A nanobody on the mixed greasy and charged face of a LysM domain

The target is a LysM peptidoglycan-binding domain-containing protein from Mycolicibacterium, and the binder is a nanobody. The site poses a mixed problem: greasy side chains sit close to a cluster of acidic and basic ones, so a binder must bury oil in one place and satisfy charge a short distance away. Every structure and every binding outcome described here is computed, not measured. Numbering runs straight along each chain, without an antibody scheme.

Target sequence: AGGVVGSDAVIPGWLAVVQVHTGESLQQVAQRVAPDAPVGDVVDRIRELNELDSVTLAAGQTLIAPVA

Starting binder sequence: EVQLVESGGGLVQPGGSLRLSCTTSTSEIELYKMGWYRQAPGKQRELVASIFPQDITTYADSMKGRFTISRDNARNTVFLEMNNLTTEDTAVYYCNAKDLGRSPGTPDYWGQGTQVTVSS

Folding the sequences together gives this model.
């Protein structure tokens, strides 16, 4: 749709610091913070923002993420 | 295309301070993730500090409390204030910009680097 101008397609432009919940994967964080965006794109953006090179997250770890 | 030019490097004694500047060609730096990286001879380039939209800042653990990243959006400039420098801080410091309006995985923009040397 035509409403995705100015940022990557559907990824929200607003950033926030979020915490990883117990047992939560990066994919689950992405779905929680930006549920209307393609999860793969949100995951990739979170990795870029936080310079993550591992798929493993610790409970309570903070991340900068795009949030709806 | 965004161009980045670092300045402010030089020779400083241990315990001294320097302020690095990174002037950008874009007037919208508040919409970018801006970062300072450094690379010492024979070592991998490492992140020092980042400033995100909304002025969220982060620092590598080893720099916490000694270095401050900031920006002046009106002058299209990002700064790194470095205090209590030691010889371990000797490196080439690079400015980096990531356009958050582009798809993930799009290459970043990098400056040419400015040398910081901490020596008696």
């Amino acid at each position: 749709a035509g409403g995705v101008v100015g940022s990557d397609a559907v990824i929200p432009g607003w950033l926030a610091v979020v915490q990883v919940h117990t047992g939560e994967s990066l994919q689950q964080v992405a779905q929680r913070v930006a549920p209307d965006a393609p999860v793969g794109d949100v995951v990739d953006r979170i990795r870029e923002l936080n310079e993550l090179d591992s798929v493993t997250l610790a409970a309570g770890q903070t991340l900068i993420a795009p949030v709806a | 295309e965004v161009q980045l030019v670092e300045s402010g490097g030089g020779l400083v004694q241990p315990g001294g301070s320097l302020r690095l500047s990174c002037t950008t060609s874009t007037s919208e730096i508040e919409l970018y993730k801006m970062g300072w990286y450094r690379q010492a001879p024979g070592k991998q380039r490492e992140l020092v500090a980042s400033i995100f939209p909304q002025d969220i800042t982060t620092y590598a653990d080893s720099m916490k409390g000694r270095f401050t990243i900031s920006r002046d959006n009106a002058r299209n400039t990002v700064f790194l204030e470095m205090n209590n420098l030691t010889t371990e801080d000797t490196a080439v410091y690079y400015c980096n910009a990531k356009d958050l309006g582009r798809s993930p995985g799009t290459p970043d923009y990098w400056g040419q680097g400015t040398q910081v040397t901490v020596s008696s």

On the target, L15, L49 and I64 form the greasy part of the site, with I11 and W14 nearby, while D41, D44, R45, E48 and E51 supply the charge. In the starting design, CDR2 covers the greasy part: F52 lies against L15, L49 and I64, and P53, Q54 and I56 all meet L15. CDR3 runs along the charged helices, and K33 in CDR1 pairs with target E51. Each variant below is compared with the running best, which at first is this starting design.

The first variant is P53N/G101R. P53, in CDR2, rests against target L15, while G101, in CDR3, has no steady contact with the target. If P53N/G101R were made, binding of this binder to the target would probably be badly compromised, so the starting design remains the running best. The model finds no reliable pose for the variant, so there are no new contacts to read. Polar N53 may suit greasy L15 poorly, but the two substitutions came together and the blame cannot be divided here.

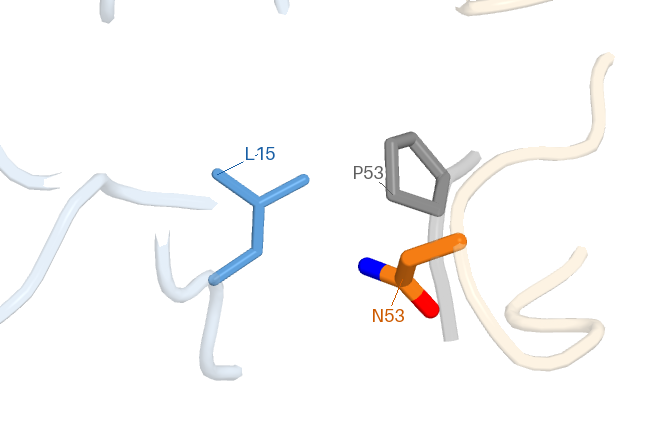
Close-up of P53N, with the variant laid onto the earlier design's pose, the old side chain in gray, the new one in orange and target residue L15 in blue. These views use one predicted model apiece and draw its polar contacts as dashes; some don't hold up in repeat predictions, and the text doesn't count them.

Next comes D108A, near the end of CDR3, where D108 has no steady contact with the target. The D108A variant's grip on the target is predicted to be about as tight as before, and the running best is kept. A108 makes no steady contact either, which fits a position where losing a negative charge matters little.

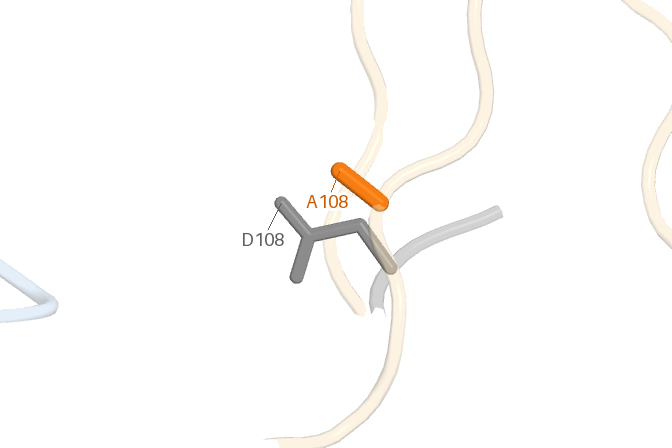
Close-up of D108A, where no target residue is close enough to be drawn.

Q54I changes the middle of CDR2. Q54 lies against target W14 and L15, and its side chain also hydrogen-bonds to the backbone of L15. As a variant of the running best, Q54I is predicted to be a far weaker binder of the target, and it is not carried forward. No dependable pose emerges. Isoleucine is greasy enough for W14 and L15 but cannot form the side-chain hydrogen bond, and that loss is the likeliest reason.

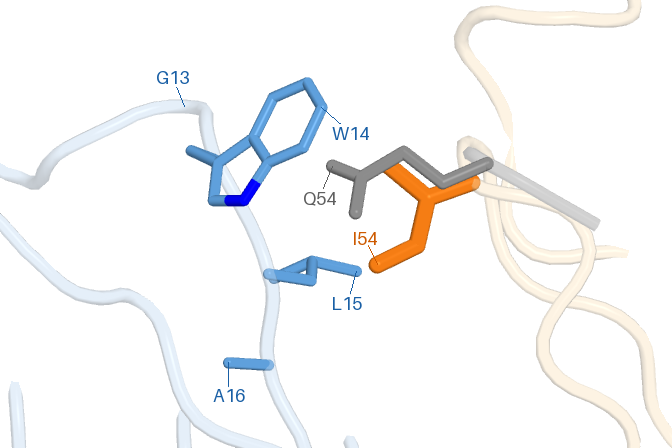
Close-up of Q54I, with the variant laid onto the earlier design's pose and target residues G13, W14, L15 and A16 drawn.

R102L falls in CDR3, where the backbone of R102 hydrogen-bonds to target R45. If R102L were made, binding of this binder to the target would probably be improved, and the variant becomes the running best. L102 keeps the backbone hydrogen bond, while K33 loses one it had made to the backbone of target E48. The contacts alone do not explain the gain, though removing a positive charge close to R45 may ease repulsion.

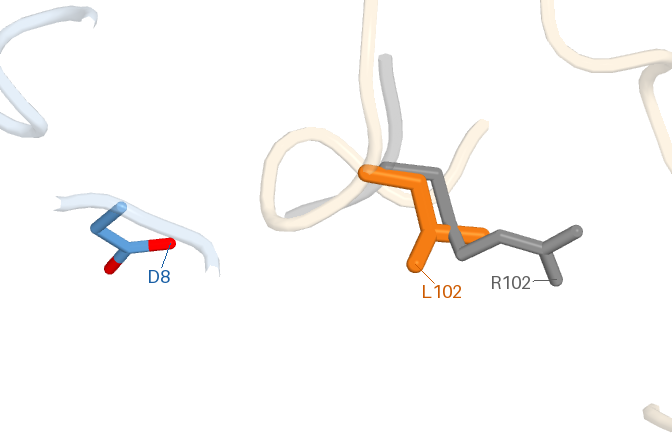
Close-up of R102L, with target residue D8 drawn.

L100I/P104V alters two CDR3 residues. L100 hydrogen-bonds through its backbone to target R45 and lies against R45 and L49, while P104 nestles among I11, D41, D44 and R45. The L100I/P104V variant's grip on the target is predicted to be looser than before, so the running best stands. I100 keeps the backbone bond and L49 but no longer covers R45, and V104 only grazes R45 and E48. K33 gains a hydrogen bond to the backbone of L49, while framework residue L47 loses its contact with E51. The thinner contact at 104 probably hurts, but L100I may share the blame.

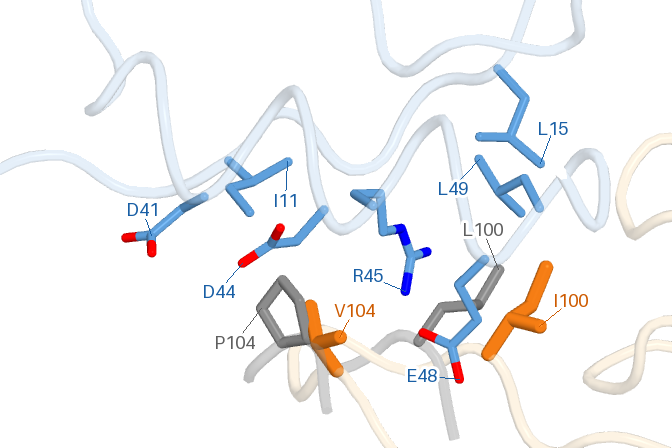
Close-up of L100I/P104V, with target residues I11, L15, D41, D44, R45, E48 and L49 drawn.

G101Y/P104K puts an aromatic ring where G101 has no steady contact, and a positive charge where P104 meets I11, D41, D44 and R45 of the target. As a variant of the running best, G101Y/P104K is predicted to be a weaker binder of the target, and it is set aside. Y101 grazes G13 and K104 grazes D44, while the backbone hydrogen bonds from L102 to R45 and from G105 to E48 disappear. Charge attraction to D44 seemingly does not repay the lost contact, though the pair cannot be separated.

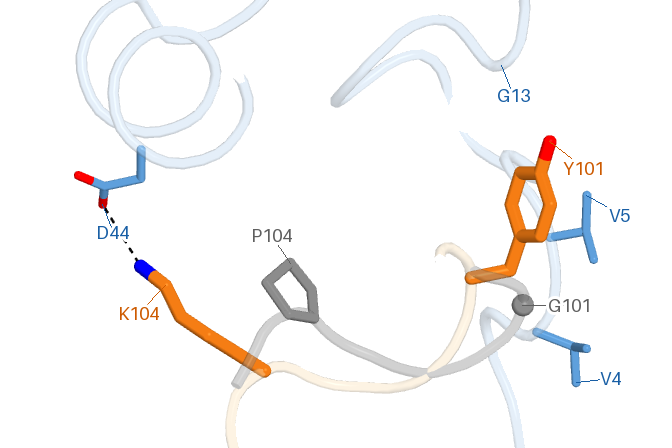
Close-up of G101Y/P104K, with the old binder laid onto the new pose and target residues V4, V5, G13 and D44 drawn.

K98N/G101S also works in CDR3. K98 lies against target E48, and G101 still has no steady contact. If K98N/G101S were made, binding of this binder to the target would probably be untouched, and the running best does not change. N98 only brushes E48 and S101 reaches nothing steadily, but K33 gains a side-chain hydrogen bond to the backbone of E48, which may offset the weaker contact at 98.

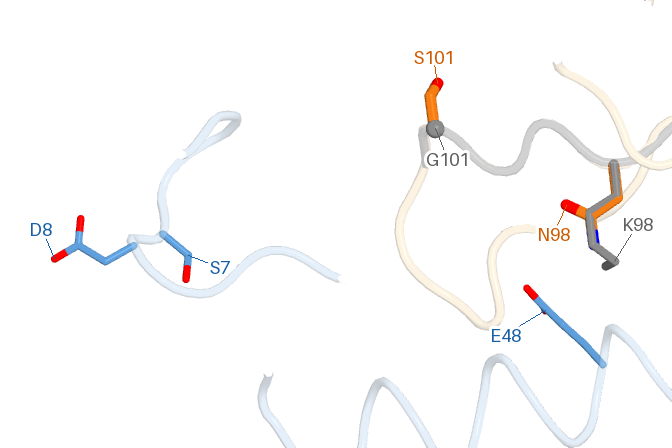
Close-up of K98N/G101S, with target residues S7, D8 and E48 drawn.

K98N is then made alone, again replacing the lysine that lies against target E48. The K98N variant's grip on the target is predicted to be far looser than before, and K98 stays. No trustworthy pose results. Losing a positive charge beside an acidic residue is a plausible cause, yet the contacts do not say why the same substitution is harmless alongside G101S.

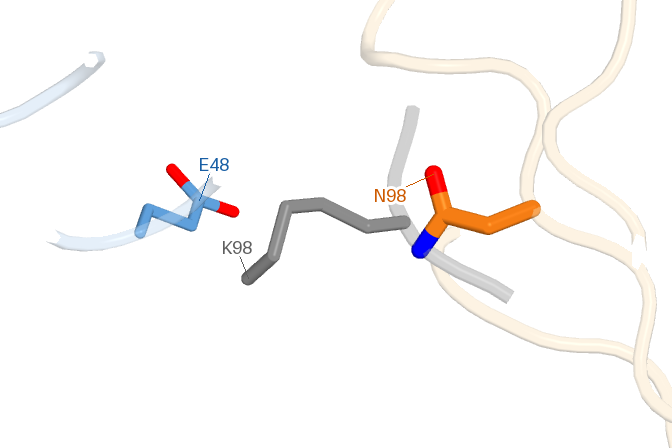
Close-up of K98N, with target residue E48 drawn.

G101R/S103P changes two CDR3 residues with little to lose: G101 has no steady contact, and S103 only skims target R45. As a variant of the running best, G101R/S103P is predicted to be a stronger binder of the target, and it becomes the new running best. Yet R101 still makes no steady contact and P103 skims R45 just as S103 did. The contacts do not explain the gain, nor which substitution brings it.

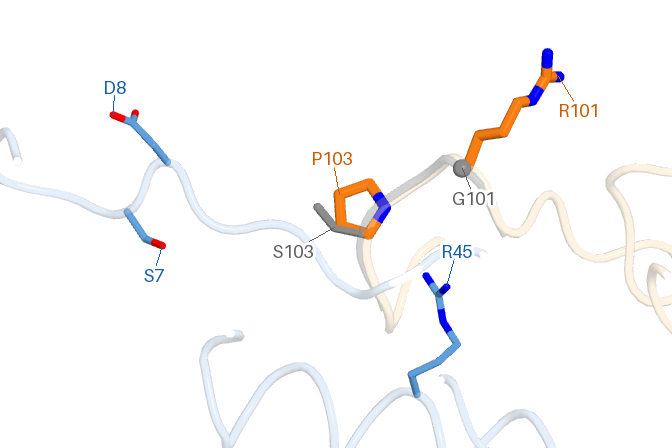
Close-up of G101R/S103P, with target residues S7, D8 and R45 drawn.

F52Y/G105L pairs a CDR2 substitution with one in CDR3. F52 covers target L15, L49 and I64, and G105 hydrogen-bonds through its backbone to E48. If F52Y/G105L were made, binding of this binder to the target would probably be improved, and the variant is carried forward as the running best. Y52 keeps all three greasy contacts and adds a side-chain hydrogen bond to the backbone of L49. L105 keeps its backbone bond and now lies against D44, and K98 forms a salt bridge with E48. The added polar contacts may well help, but the credit is shared.

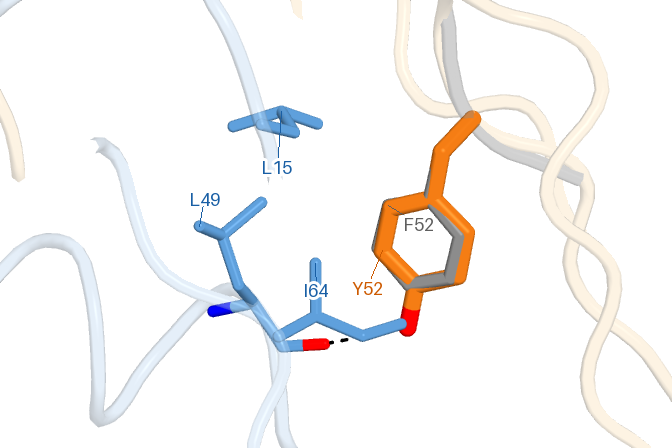
Close-up of F52Y, with target residues L15, L49 and I64 drawn.

K33W/L100W brings in two large aromatics. K33 lies against target L49 and forms a salt bridge with E51, while L100 contacts R45 and L49 and hydrogen-bonds to R45 through its backbone. The K33W/L100W variant's grip on the target is predicted to be far looser than before, so the running best is retained. Neither tryptophan settles into a reliable pose. W33 cannot pair with E51, which probably costs something, but W100 may be equally at fault.

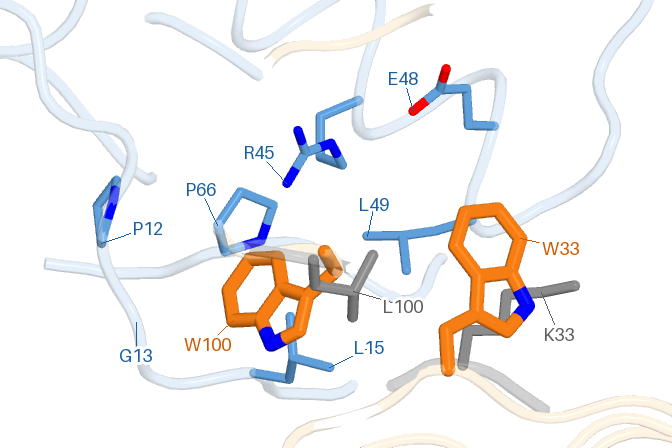
Close-up of K33W/L100W, with target residues P12, G13, L15, R45, E48, L49 and P66 drawn.

P104W swaps the compact proline that touches target I11, D41, D44 and R45 for a far bulkier residue. As a variant of the running best, P104W is predicted to be a much weaker binder of the target, and P104 is kept. W104 lies against E48 instead, and contacts elsewhere go too: K33 with L49, L47 with E51, and L100 with the side of R45. Tryptophan is probably too large for the space the proline fills.

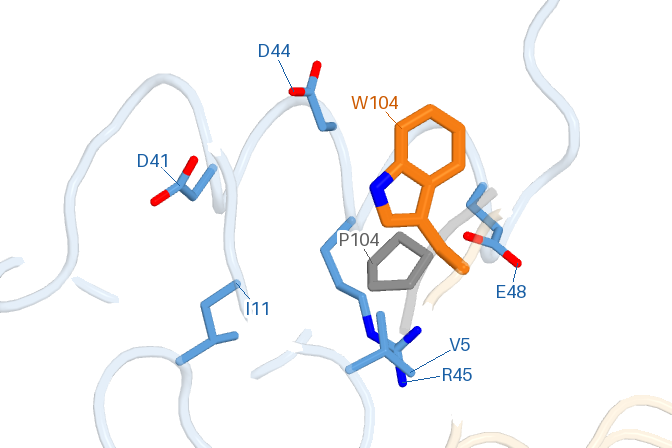
Close-up of P104W, with target residues V5, I11, D41, D44, R45 and E48 drawn.

K98N/P104L returns to two CDR3 positions. K98 now both lies against target E48 and pairs with its charge, and P104 keeps its contacts with I11, D41, D44 and R45. If K98N/P104L were made, binding of this binder to the target would probably be severely compromised, and the running best stays in place. N98 merely brushes E48, without the salt bridge. L104 covers D44, R45 and E48 but misses I11 and D41, and K33, L100 and L105 lose contacts with L49, R45 and D44 respectively. The missing charge pair is a likely contributor, though not separable from P104L.

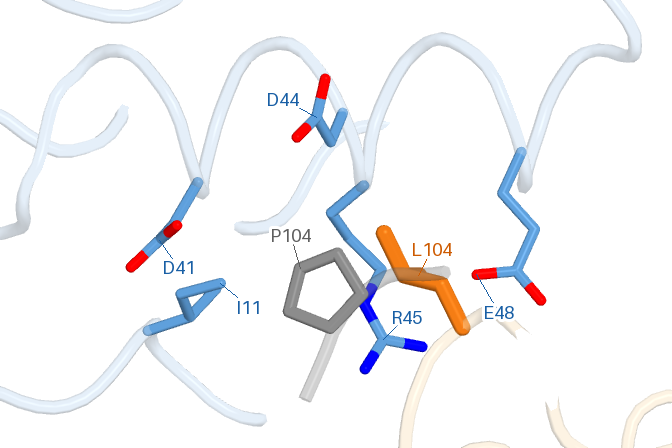
Close-up of P104L, with target residues I11, D41, D44, R45 and E48 drawn.

I56T/L100Y touches both loops. I56, in CDR2, rests on target L15 and I64, and L100 contacts R45 and L49 while its backbone bonds to R45. The I56T/L100Y variant's grip on the target is predicted to be far looser than before, and neither substitution is adopted. The model offers no firm pose. T56 is smaller and more polar than the isoleucine, a poor exchange beside greasy residues, but L100Y may matter as much.

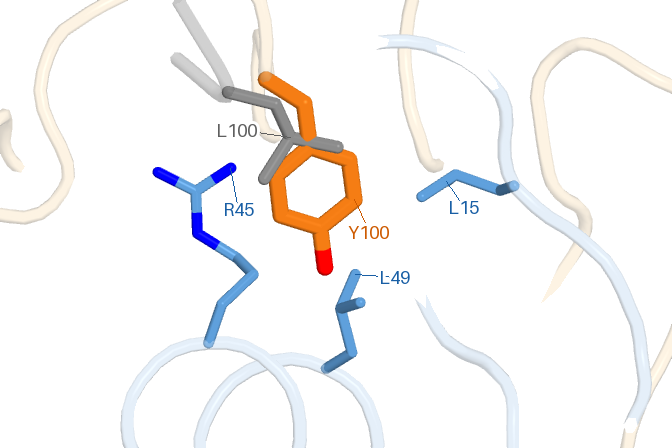
Close-up of L100Y, with target residues L15, R45 and L49 drawn.

Y52W tests the CDR2 aromatic by itself. Y52 covers target L15, L49 and I64 and hydrogen-bonds through its side chain to the backbone of L49. As a variant of the running best, Y52W is predicted to be a far weaker binder of the target, so the tyrosine remains. W52 keeps the three greasy contacts but loses the hydrogen bond, and K33 no longer lies against L49. The lost bond is the likeliest reason, though the larger ring may also disturb the fit.

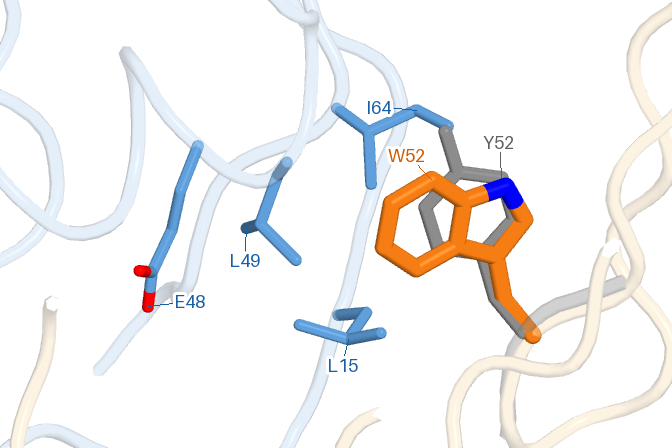
Close-up of Y52W, with target residues L15, E48, L49 and I64 drawn.

P53N is made alone, where P53 rests on target L15. If P53N were made, binding of this binder to the target would probably be badly compromised, and the running best keeps its proline. N53 still touches L15 and even gains a side-chain hydrogen bond to the backbone of G13, and I56 reaches V17, but L100 loses L49. The new polar contact apparently does not repay the weaker greasy packing.

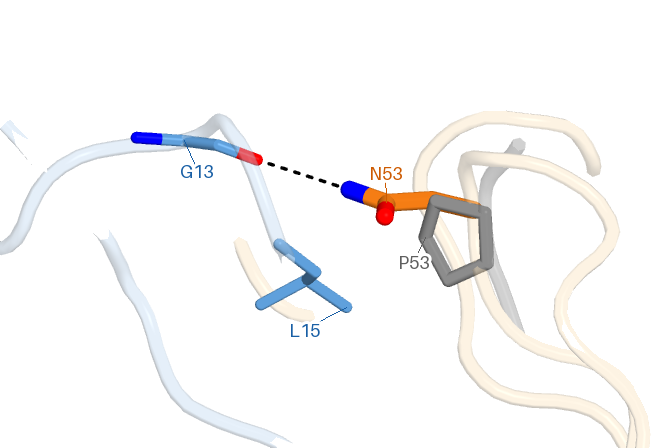
Close-up of P53N, with target residues G13 and L15 drawn.

The overall best is therefore the variant that took up F52Y/G105L, which also carries R102L and G101R/S103P. It is predicted to bind far more strongly than the starting design, with a confidently modelled interface.

Final binder sequence: EVQLVESGGGLVQPGGSLRLSCTTSTSEIELYKMGWYRQAPGKQRELVASIYPQDITTYADSMKGRFTISRDNARNTVFLEMNNLTTEDTAVYYCNAKDLRLPPLTPDYWGQGTQVTVSS

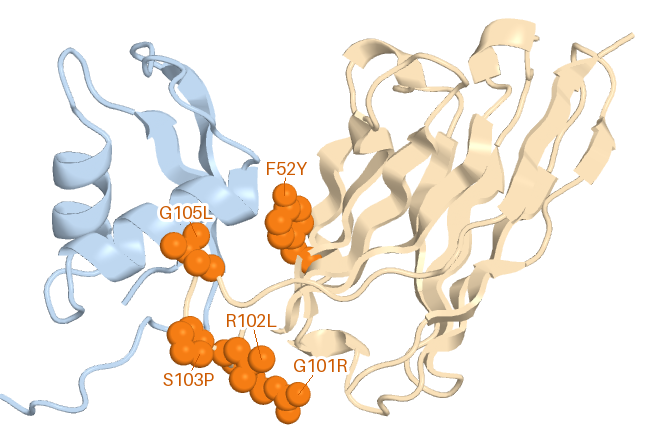
The whole final complex, with the target in pale blue, the binder in pale orange and the side chains that differ from the start shown as orange spheres.

What the predictions favor is a binder that treats the two halves of this site differently. Over target L15, L49 and I64, CDR2 wants an aromatic at 52 that can also hydrogen-bond: tyrosine serves, and tryptophan does not. Position 53 wants proline rather than asparagine, and 54 wants glutamine, whose side chain can both pack and hydrogen-bond. A greasy residue at 56 looks sensible, but its replacement was only tried together with L100Y.

Along the charged helices, position 104 wants the compact proline. Tryptophan fails there alone, and valine, lysine and leucine all accompany weaker predicted binding, though each came with another substitution. Leucine at 100 is best left alone, with the same caution. Lysines at 33 and 98 suit the acidic E51 and E48, although K98N with G101S costs nothing in the earlier background. Leucine is preferred to arginine at 102, and leucine at 105 belongs to a favorable pair. Positions 101 and 108 make no steady contact in the best design, so changes there are harder to judge from contacts. Above all, avoid trading a snug side chain for a bulkier one, or a hydrogen bond for grease alone.